Side-chain edits in a nanobody against the RimM PRC barrel

The target was the PRC barrel domain of ribosome maturation factor RimM from Solibacter usitatus. The site in question combined largely hydrophobic strands with neighbouring loops and a few polar side chains. Every structure and binding outcome described here was predicted by computer, and none was measured.

Target sequence: EGEYFESDLIGCEVVDRQSGQSLGKVSAWDDGGGSGLLVVGDLLIPFARAICVEINPAAKRITVELPEGL

Starting nanobody sequence: QLQLVESGGGLVQAGGSMRLSCAASGFSNILIMGWHRQAPGKQRELVAKIVWGSTYYDDSVKGRFTISRDNTKNTVYLQMNSLKVEDTAVYYCWAIAWDYDEAVVYWGQGTQVTVSS

Here is the predicted structure of the unmutated complex.
């Protein structure tokens, strides 16, 4: 739950910041993996500050990026 | 049990081609898959990786090597064309997976690629 409800995240377009490519839309929430996971097509994207670098539910957009040291 | 299993290595003539495969089993959330290599007497170095569908290559292999991923099988491939003797190394599959609240690096056992002149 944290700063966002799951319902606020469903339907958000998820965009990779490095490539600018859309990964798809959040279709569901998965309770696995500690902080929770966004289900985006076949991807499970960690809902963590290190990964979700911009979260804008009003614009239905979430921007993701893996930390540079990975 | 989490495993990365490489296959496809061996001996090939310079100028030839070879395709490596790496199957990941037991993983639920892989963020990055790719390949490193280690030549005799050298440190392990990145060859190529896939991050959410985007590919990245070391300059030494760009234009000759192609990485691809089959997400339905959690399998990554490395097509190596125009091979050079300098490409001789142990090639390691690697992956970064999300394990609870952190990214964790996993390595395969490696497969030898030997390029003869």

Residues were numbered sequentially along each chain, and CDR1, CDR2 and CDR3 denote the nanobody's binding loops. Each mutant was made from the template, meaning the best design so far.

G53D, in CDR2, was predicted to leave the binder holding the target less tightly. The edit replaced a flexible glycine with a charged aspartate, but neither the starting design nor the mutant had a reliable position on the target, so no contact explained the loss.

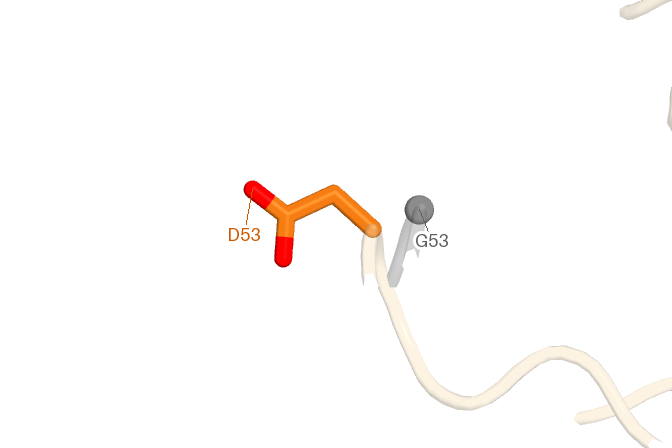
G53D, with the old binder overlaid on the new pose and no target residue near enough to draw; close-ups show the old side chain in gray, the new in orange and target residues in blue. These views use one predicted model apiece and draw its polar contacts as dashes; the text goes by what most predictions agree on, which may be fewer bonds.

In this binder, K49M reduced predicted binding. Methionine kept a long side chain at this CDR2 position but lacked lysine's charged amino group. That group may have mattered, although both poses were uncertain.

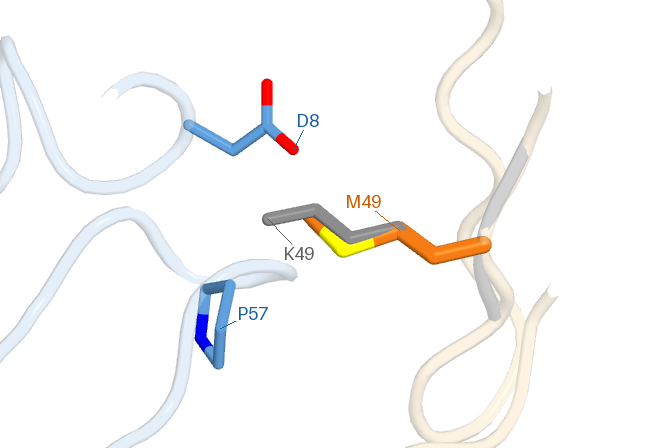
K49M, with the old binder overlaid on the new pose, beside target Asp8 and Pro57.

For the W52L mutant, the modelled interface was worse. Leucine kept this CDR2 position hydrophobic, so the loss suggested a need for tryptophan's broad ring or its hydrogen-bond donor. There was no dependable pose against which to check that idea.

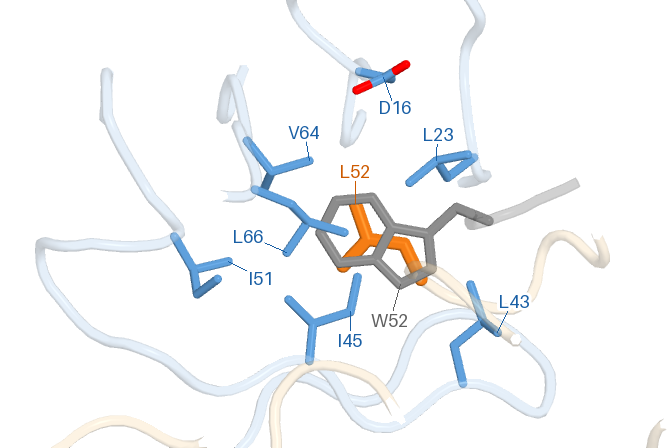
W52L among target Asp16, Leu23, Leu43, Ile45, Ile51, Val64 and Leu66.

Y100A, in CDR3, was expected to leave binding about as tight as before. Removing the whole aromatic ring had little apparent cost, and the binder's placement remained unresolved.

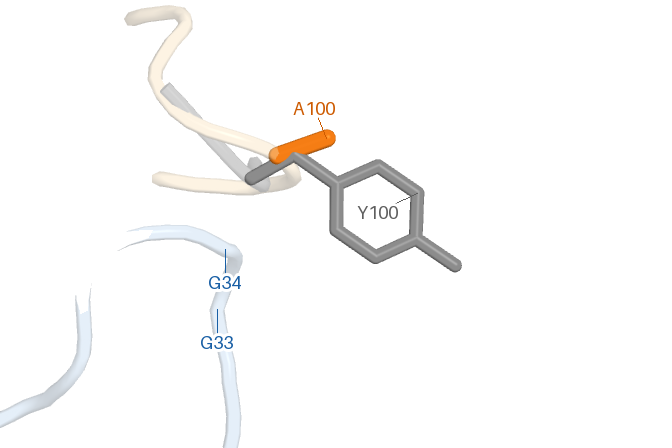
Y100A beside target Gly33 and Gly34.

Back in CDR2, Y56S did not appreciably alter computed binding. Serine retained a hydroxyl on a much shorter side chain, and neither version could be assigned trustworthy contacts.

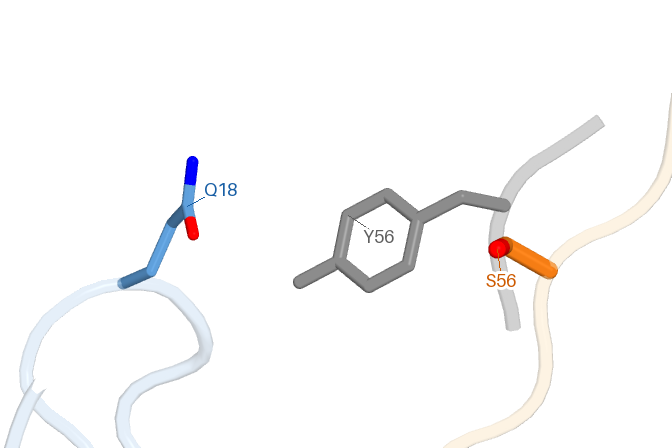
Y56S beside target Gln18.

The W98V mutant was predicted to bind much as the template did. A small, branched valine served about as well as tryptophan at this CDR3 position, at least in a binder with no settled pose.

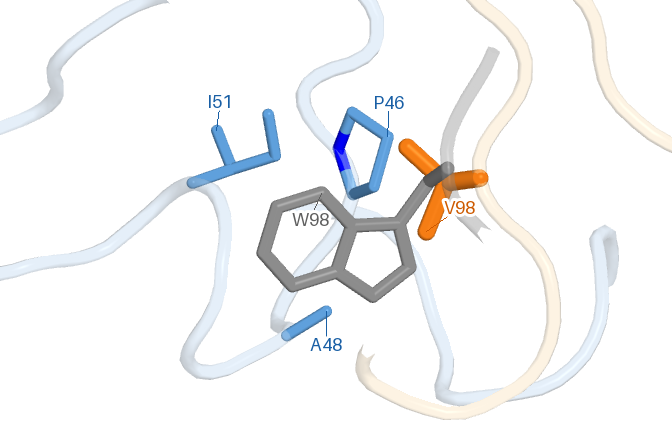
W98V, with the old binder overlaid on the new pose, near target Pro46, Ala48 and Ile51.

K49Y left the binder less tightly bound in the prediction, again without a clear placement. Both an aromatic and an aliphatic replacement had now fallen short of lysine in CDR2, which was consistent with a role for its positive charge.

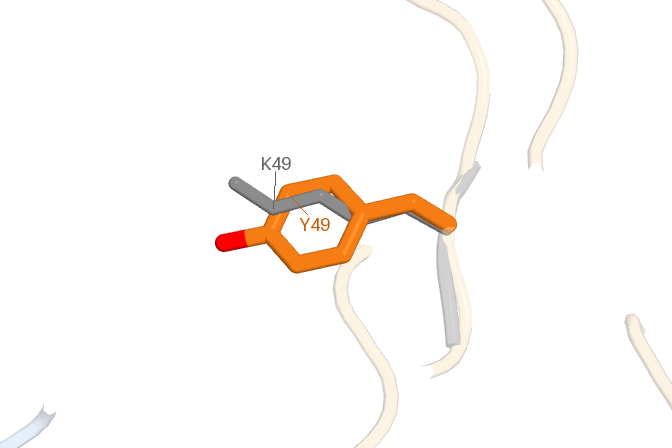
K49Y, with the old binder overlaid on the new pose and no target residue close enough to show.

Y100T made no real difference to modelled binding. Threonine put a small, polar, branched side chain in CDR3, and the pose stayed uncertain, as it had with alanine.

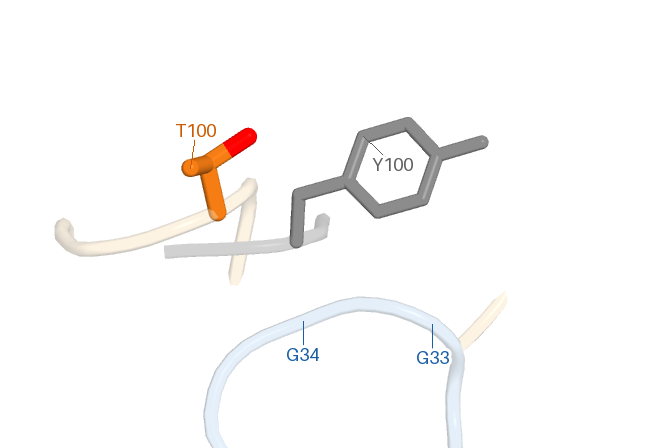
Y100T beside target Gly33 and Gly34.

For the Y100S mutant, the predicted interface was about as good as the template's and still poorly defined. Together, alanine, threonine and serine suggested that the starting design did not depend on bulk at this position.

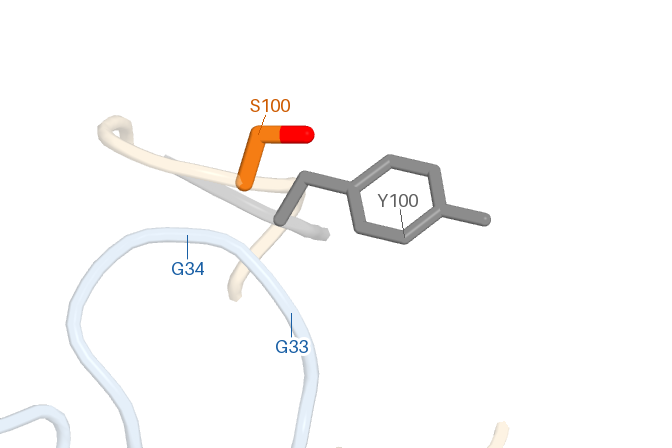
Y100S beside target Gly33 and Gly34.

Y56Q was computed to leave the binder attached about as tightly. The new CDR2 glutamine found no lasting partner on the target, and the original tyrosine could not be placed for comparison. The starting design remained the template.

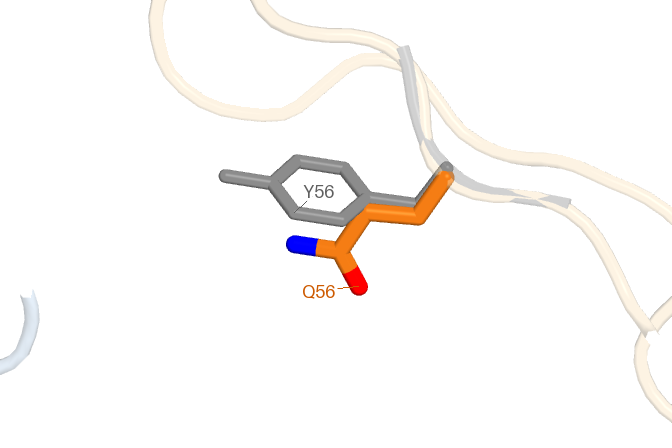
Y56Q, with the old binder overlaid on the new pose and no target residue within drawing range.

S54I, also in CDR2, greatly boosted predicted binding. Whereas the serine version had no reliable pose, the mutant settled with Ile54 against target Asp16, Gln21 and Leu23. Isoleucine can pack against both a leucine and the carbon portions of polar side chains, and this added nonpolar surface plausibly anchored the loop. The mutant became the template.

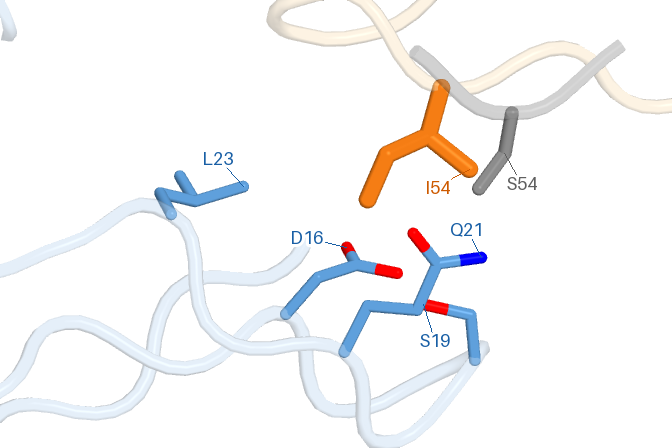
S54I among target Asp16, Ser19, Gln21 and Leu23.

For the A103T mutant, the modelled interface was worse. Neither residue at this CDR3 position touched the target consistently, so the effect seemed indirect. Binder Leu31 lost target Ile45, and binder Trp94 lost target Leu70. Meanwhile, binder Trp52 and Trp98 gained packing with target Leu43 and Ala48, respectively, and binder Asp101 gained a hydrogen bond to the backbone of target Ser35. New contacts alone did not make a better design.

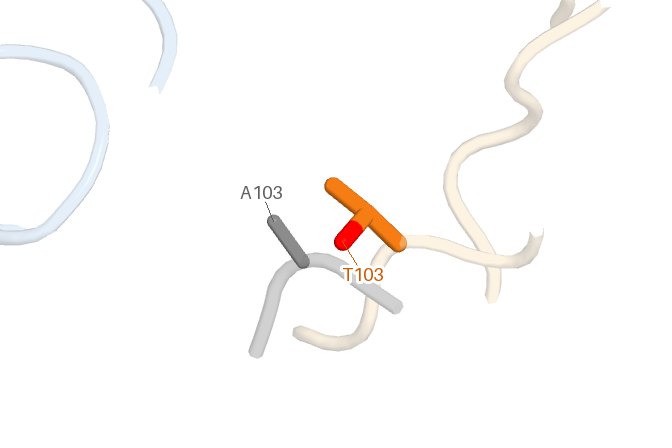
A103T, with no target residue near enough to draw.

Y100R was predicted to leave the binder far less tightly bound. Tyr100 in CDR3 had rested against target Gly34, whereas the arginine mutant could no longer be placed reliably. Small neutral residues had been tolerated here, so arginine's length and charge may have been the trouble. Those earlier mutants, however, came from a template with no settled pose to lose.

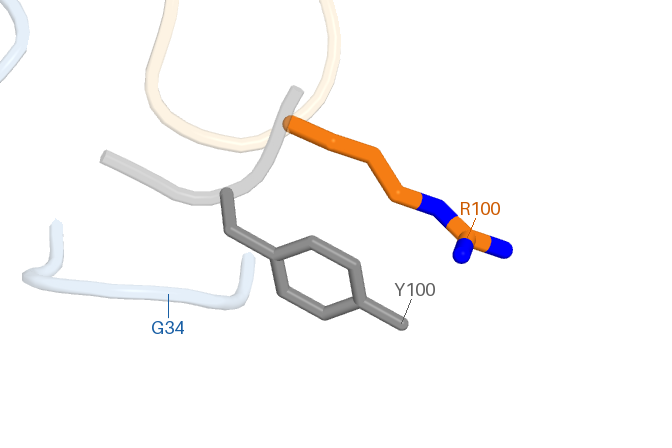
Y100R beside target Gly34.

At the base of CDR3, W94A reduced computed binding. Alanine still touched target Leu70, as tryptophan had, but binder Lys49 and Val105 lost their packing against it, and binder Leu31 left target Ile45. New contacts from binder Ile32, Trp98 and Asp101 to target Leu70, Ala48 and Gly34, respectively, did not compensate. The large ring probably helped to shape a snug hydrophobic pocket for the target's leucine.

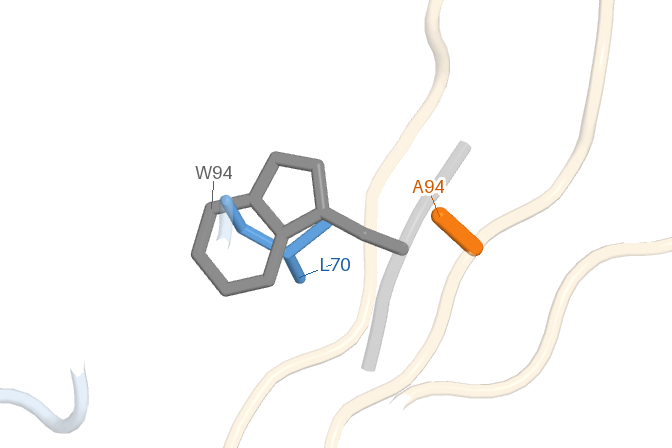
W94A beside target Leu70.

The Y56T mutant was expected to bind worse. In CDR2, Tyr56 had formed a hydrogen bond with target Asp16 and lain against target Gln18 and Ser19. Threonine held no steady contact, presumably because its hydroxyl could not reach as far. Serine and glutamine may have cost little earlier because the loop was not yet seated without Ile54.

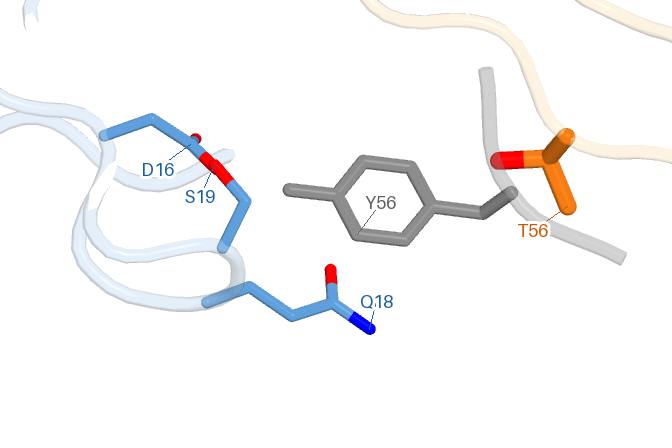
Y56T near target Asp16, Gln18 and Ser19.

W52L, now made in the Ile54 template, left predicted binding far weaker. Trp52 had hydrogen-bonded to target Asp16 and packed against it and target Leu23, Ile51, Val64 and Glu65. With leucine, the pose became uncertain. Tryptophan can cover a broad hydrophobic patch while donating a hydrogen bond from its ring nitrogen, a combination that leucine lacks and that could explain the loss in both templates.

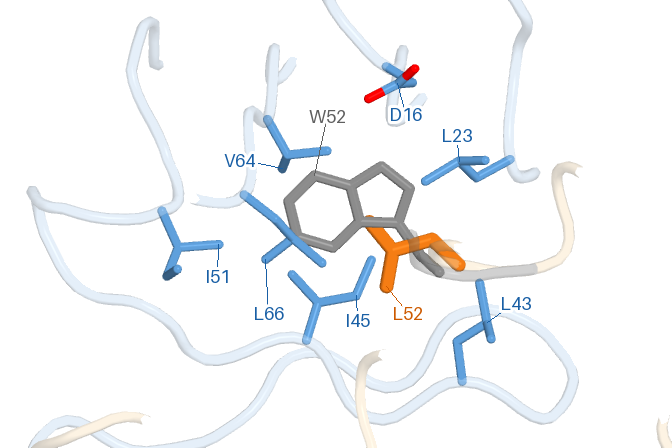
W52L among target Asp16, Leu23, Leu43, Ile45, Ile51, Val64 and Leu66.

In CDR1, I32A boosted modelled binding. Isoleucine had packed against target Leu66, which alanine only grazed. Binder Leu31, however, exchanged target Ile45 for Leu66, and binder Trp52 gained target Leu43 and Ile45. Trimming one side chain apparently let others fit the hydrophobic surface better. The edit was carried forward with S54I.

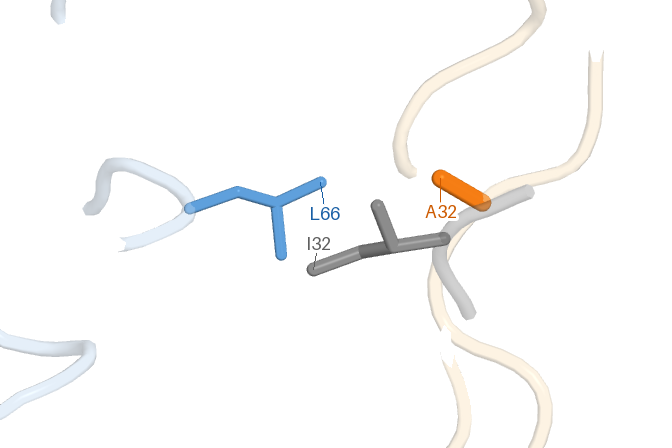
I32A beside target Leu66.

For the G53D mutant of this template, the predicted interface was better. Glycine had made no persistent contact, and aspartate merely brushed target Leu23 and Leu43, too little to explain the gain. Aspartate may have restricted CDR2 to a shape that was useful only once the loop was seated, which would fit its poorer showing in the starting design. The edit joined the template.

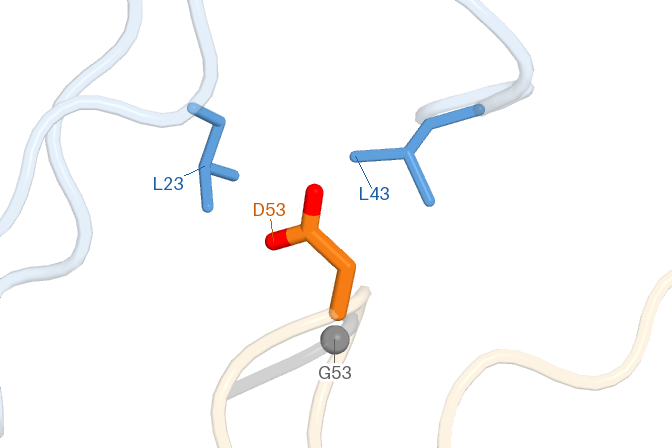
G53D near target Leu23 and Leu43.

W98A was computed to leave the binder holding the target far less tightly. Trp98 in CDR3 had hydrogen-bonded to the backbone of target Gly33 and covered target Pro46, Ala48 and Ile51. Alanine offered neither the ring nor its donor, which probably explained why the mutant had no dependable pose. Valine had been tolerated here, but in a design where those contacts were not established. The template was kept.

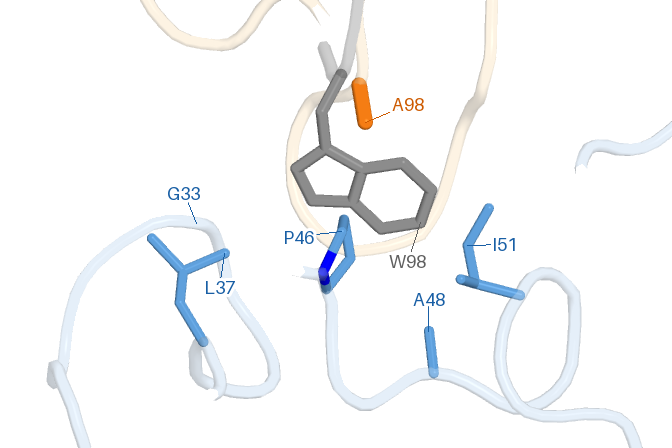
W98A, with the mutant overlaid on the earlier design's pose, near target Gly33, Leu37, Pro46, Ala48 and Ile51.

The best design overall carried I32A/G53D/S54I. It had a confidently modelled interface and was predicted to bind far better than the starting nanobody.

Final sequence: QLQLVESGGGLVQAGGSMRLSCAASGFSNILAMGWHRQAPGKQRELVAKIVWDITYYDDSVKGRFTISRDNTKNTVYLQMNSLKVEDTAVYYCWAIAWDYDEAVVYWGQGTQVTVSS

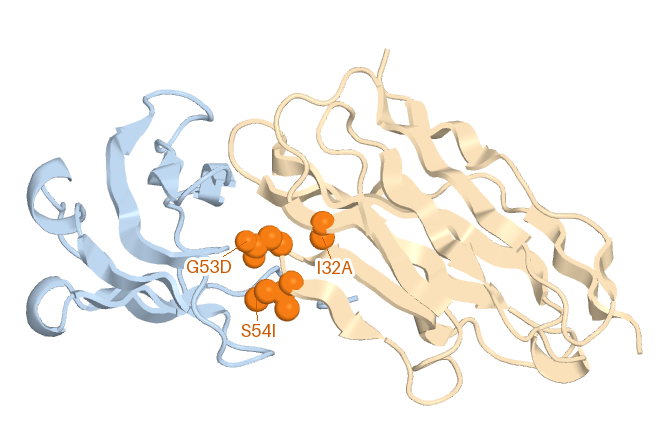
The whole final complex, with the target in pale blue, the binder in pale orange and the side chains that differ from the start as orange spheres.

Taken together, the predictions favored a binder anchored through CDR2. Position 52 called for tryptophan, spread over target Leu23, Leu43, Ile45, Ile51, Val64 and Leu66, and position 54 for hydrophobic isoleucine in place of serine. Tyrosine at 56 had the reach to join Trp52 in hydrogen-bonding to target Asp16. Lysine was preferred at 49, where in the final model it hydrogen-bonded to target Gln18 and the backbone of target Leu70.

In CDR3, the models favored large aromatic rings: Trp98 over target Pro46, Ala48 and Ile51, and Trp94 against target Leu70, which binder His36, Ile96, Val105 and Trp107 also surrounded. They preferred a small alanine at binder position 32, and aspartate at 53 in the design that already held Ile54 and Ala32. The changes they disfavored were smaller side chains at 52, 56, 94 or 98 in a seated binder, methionine or tyrosine at 49, arginine at 100 and threonine at 103.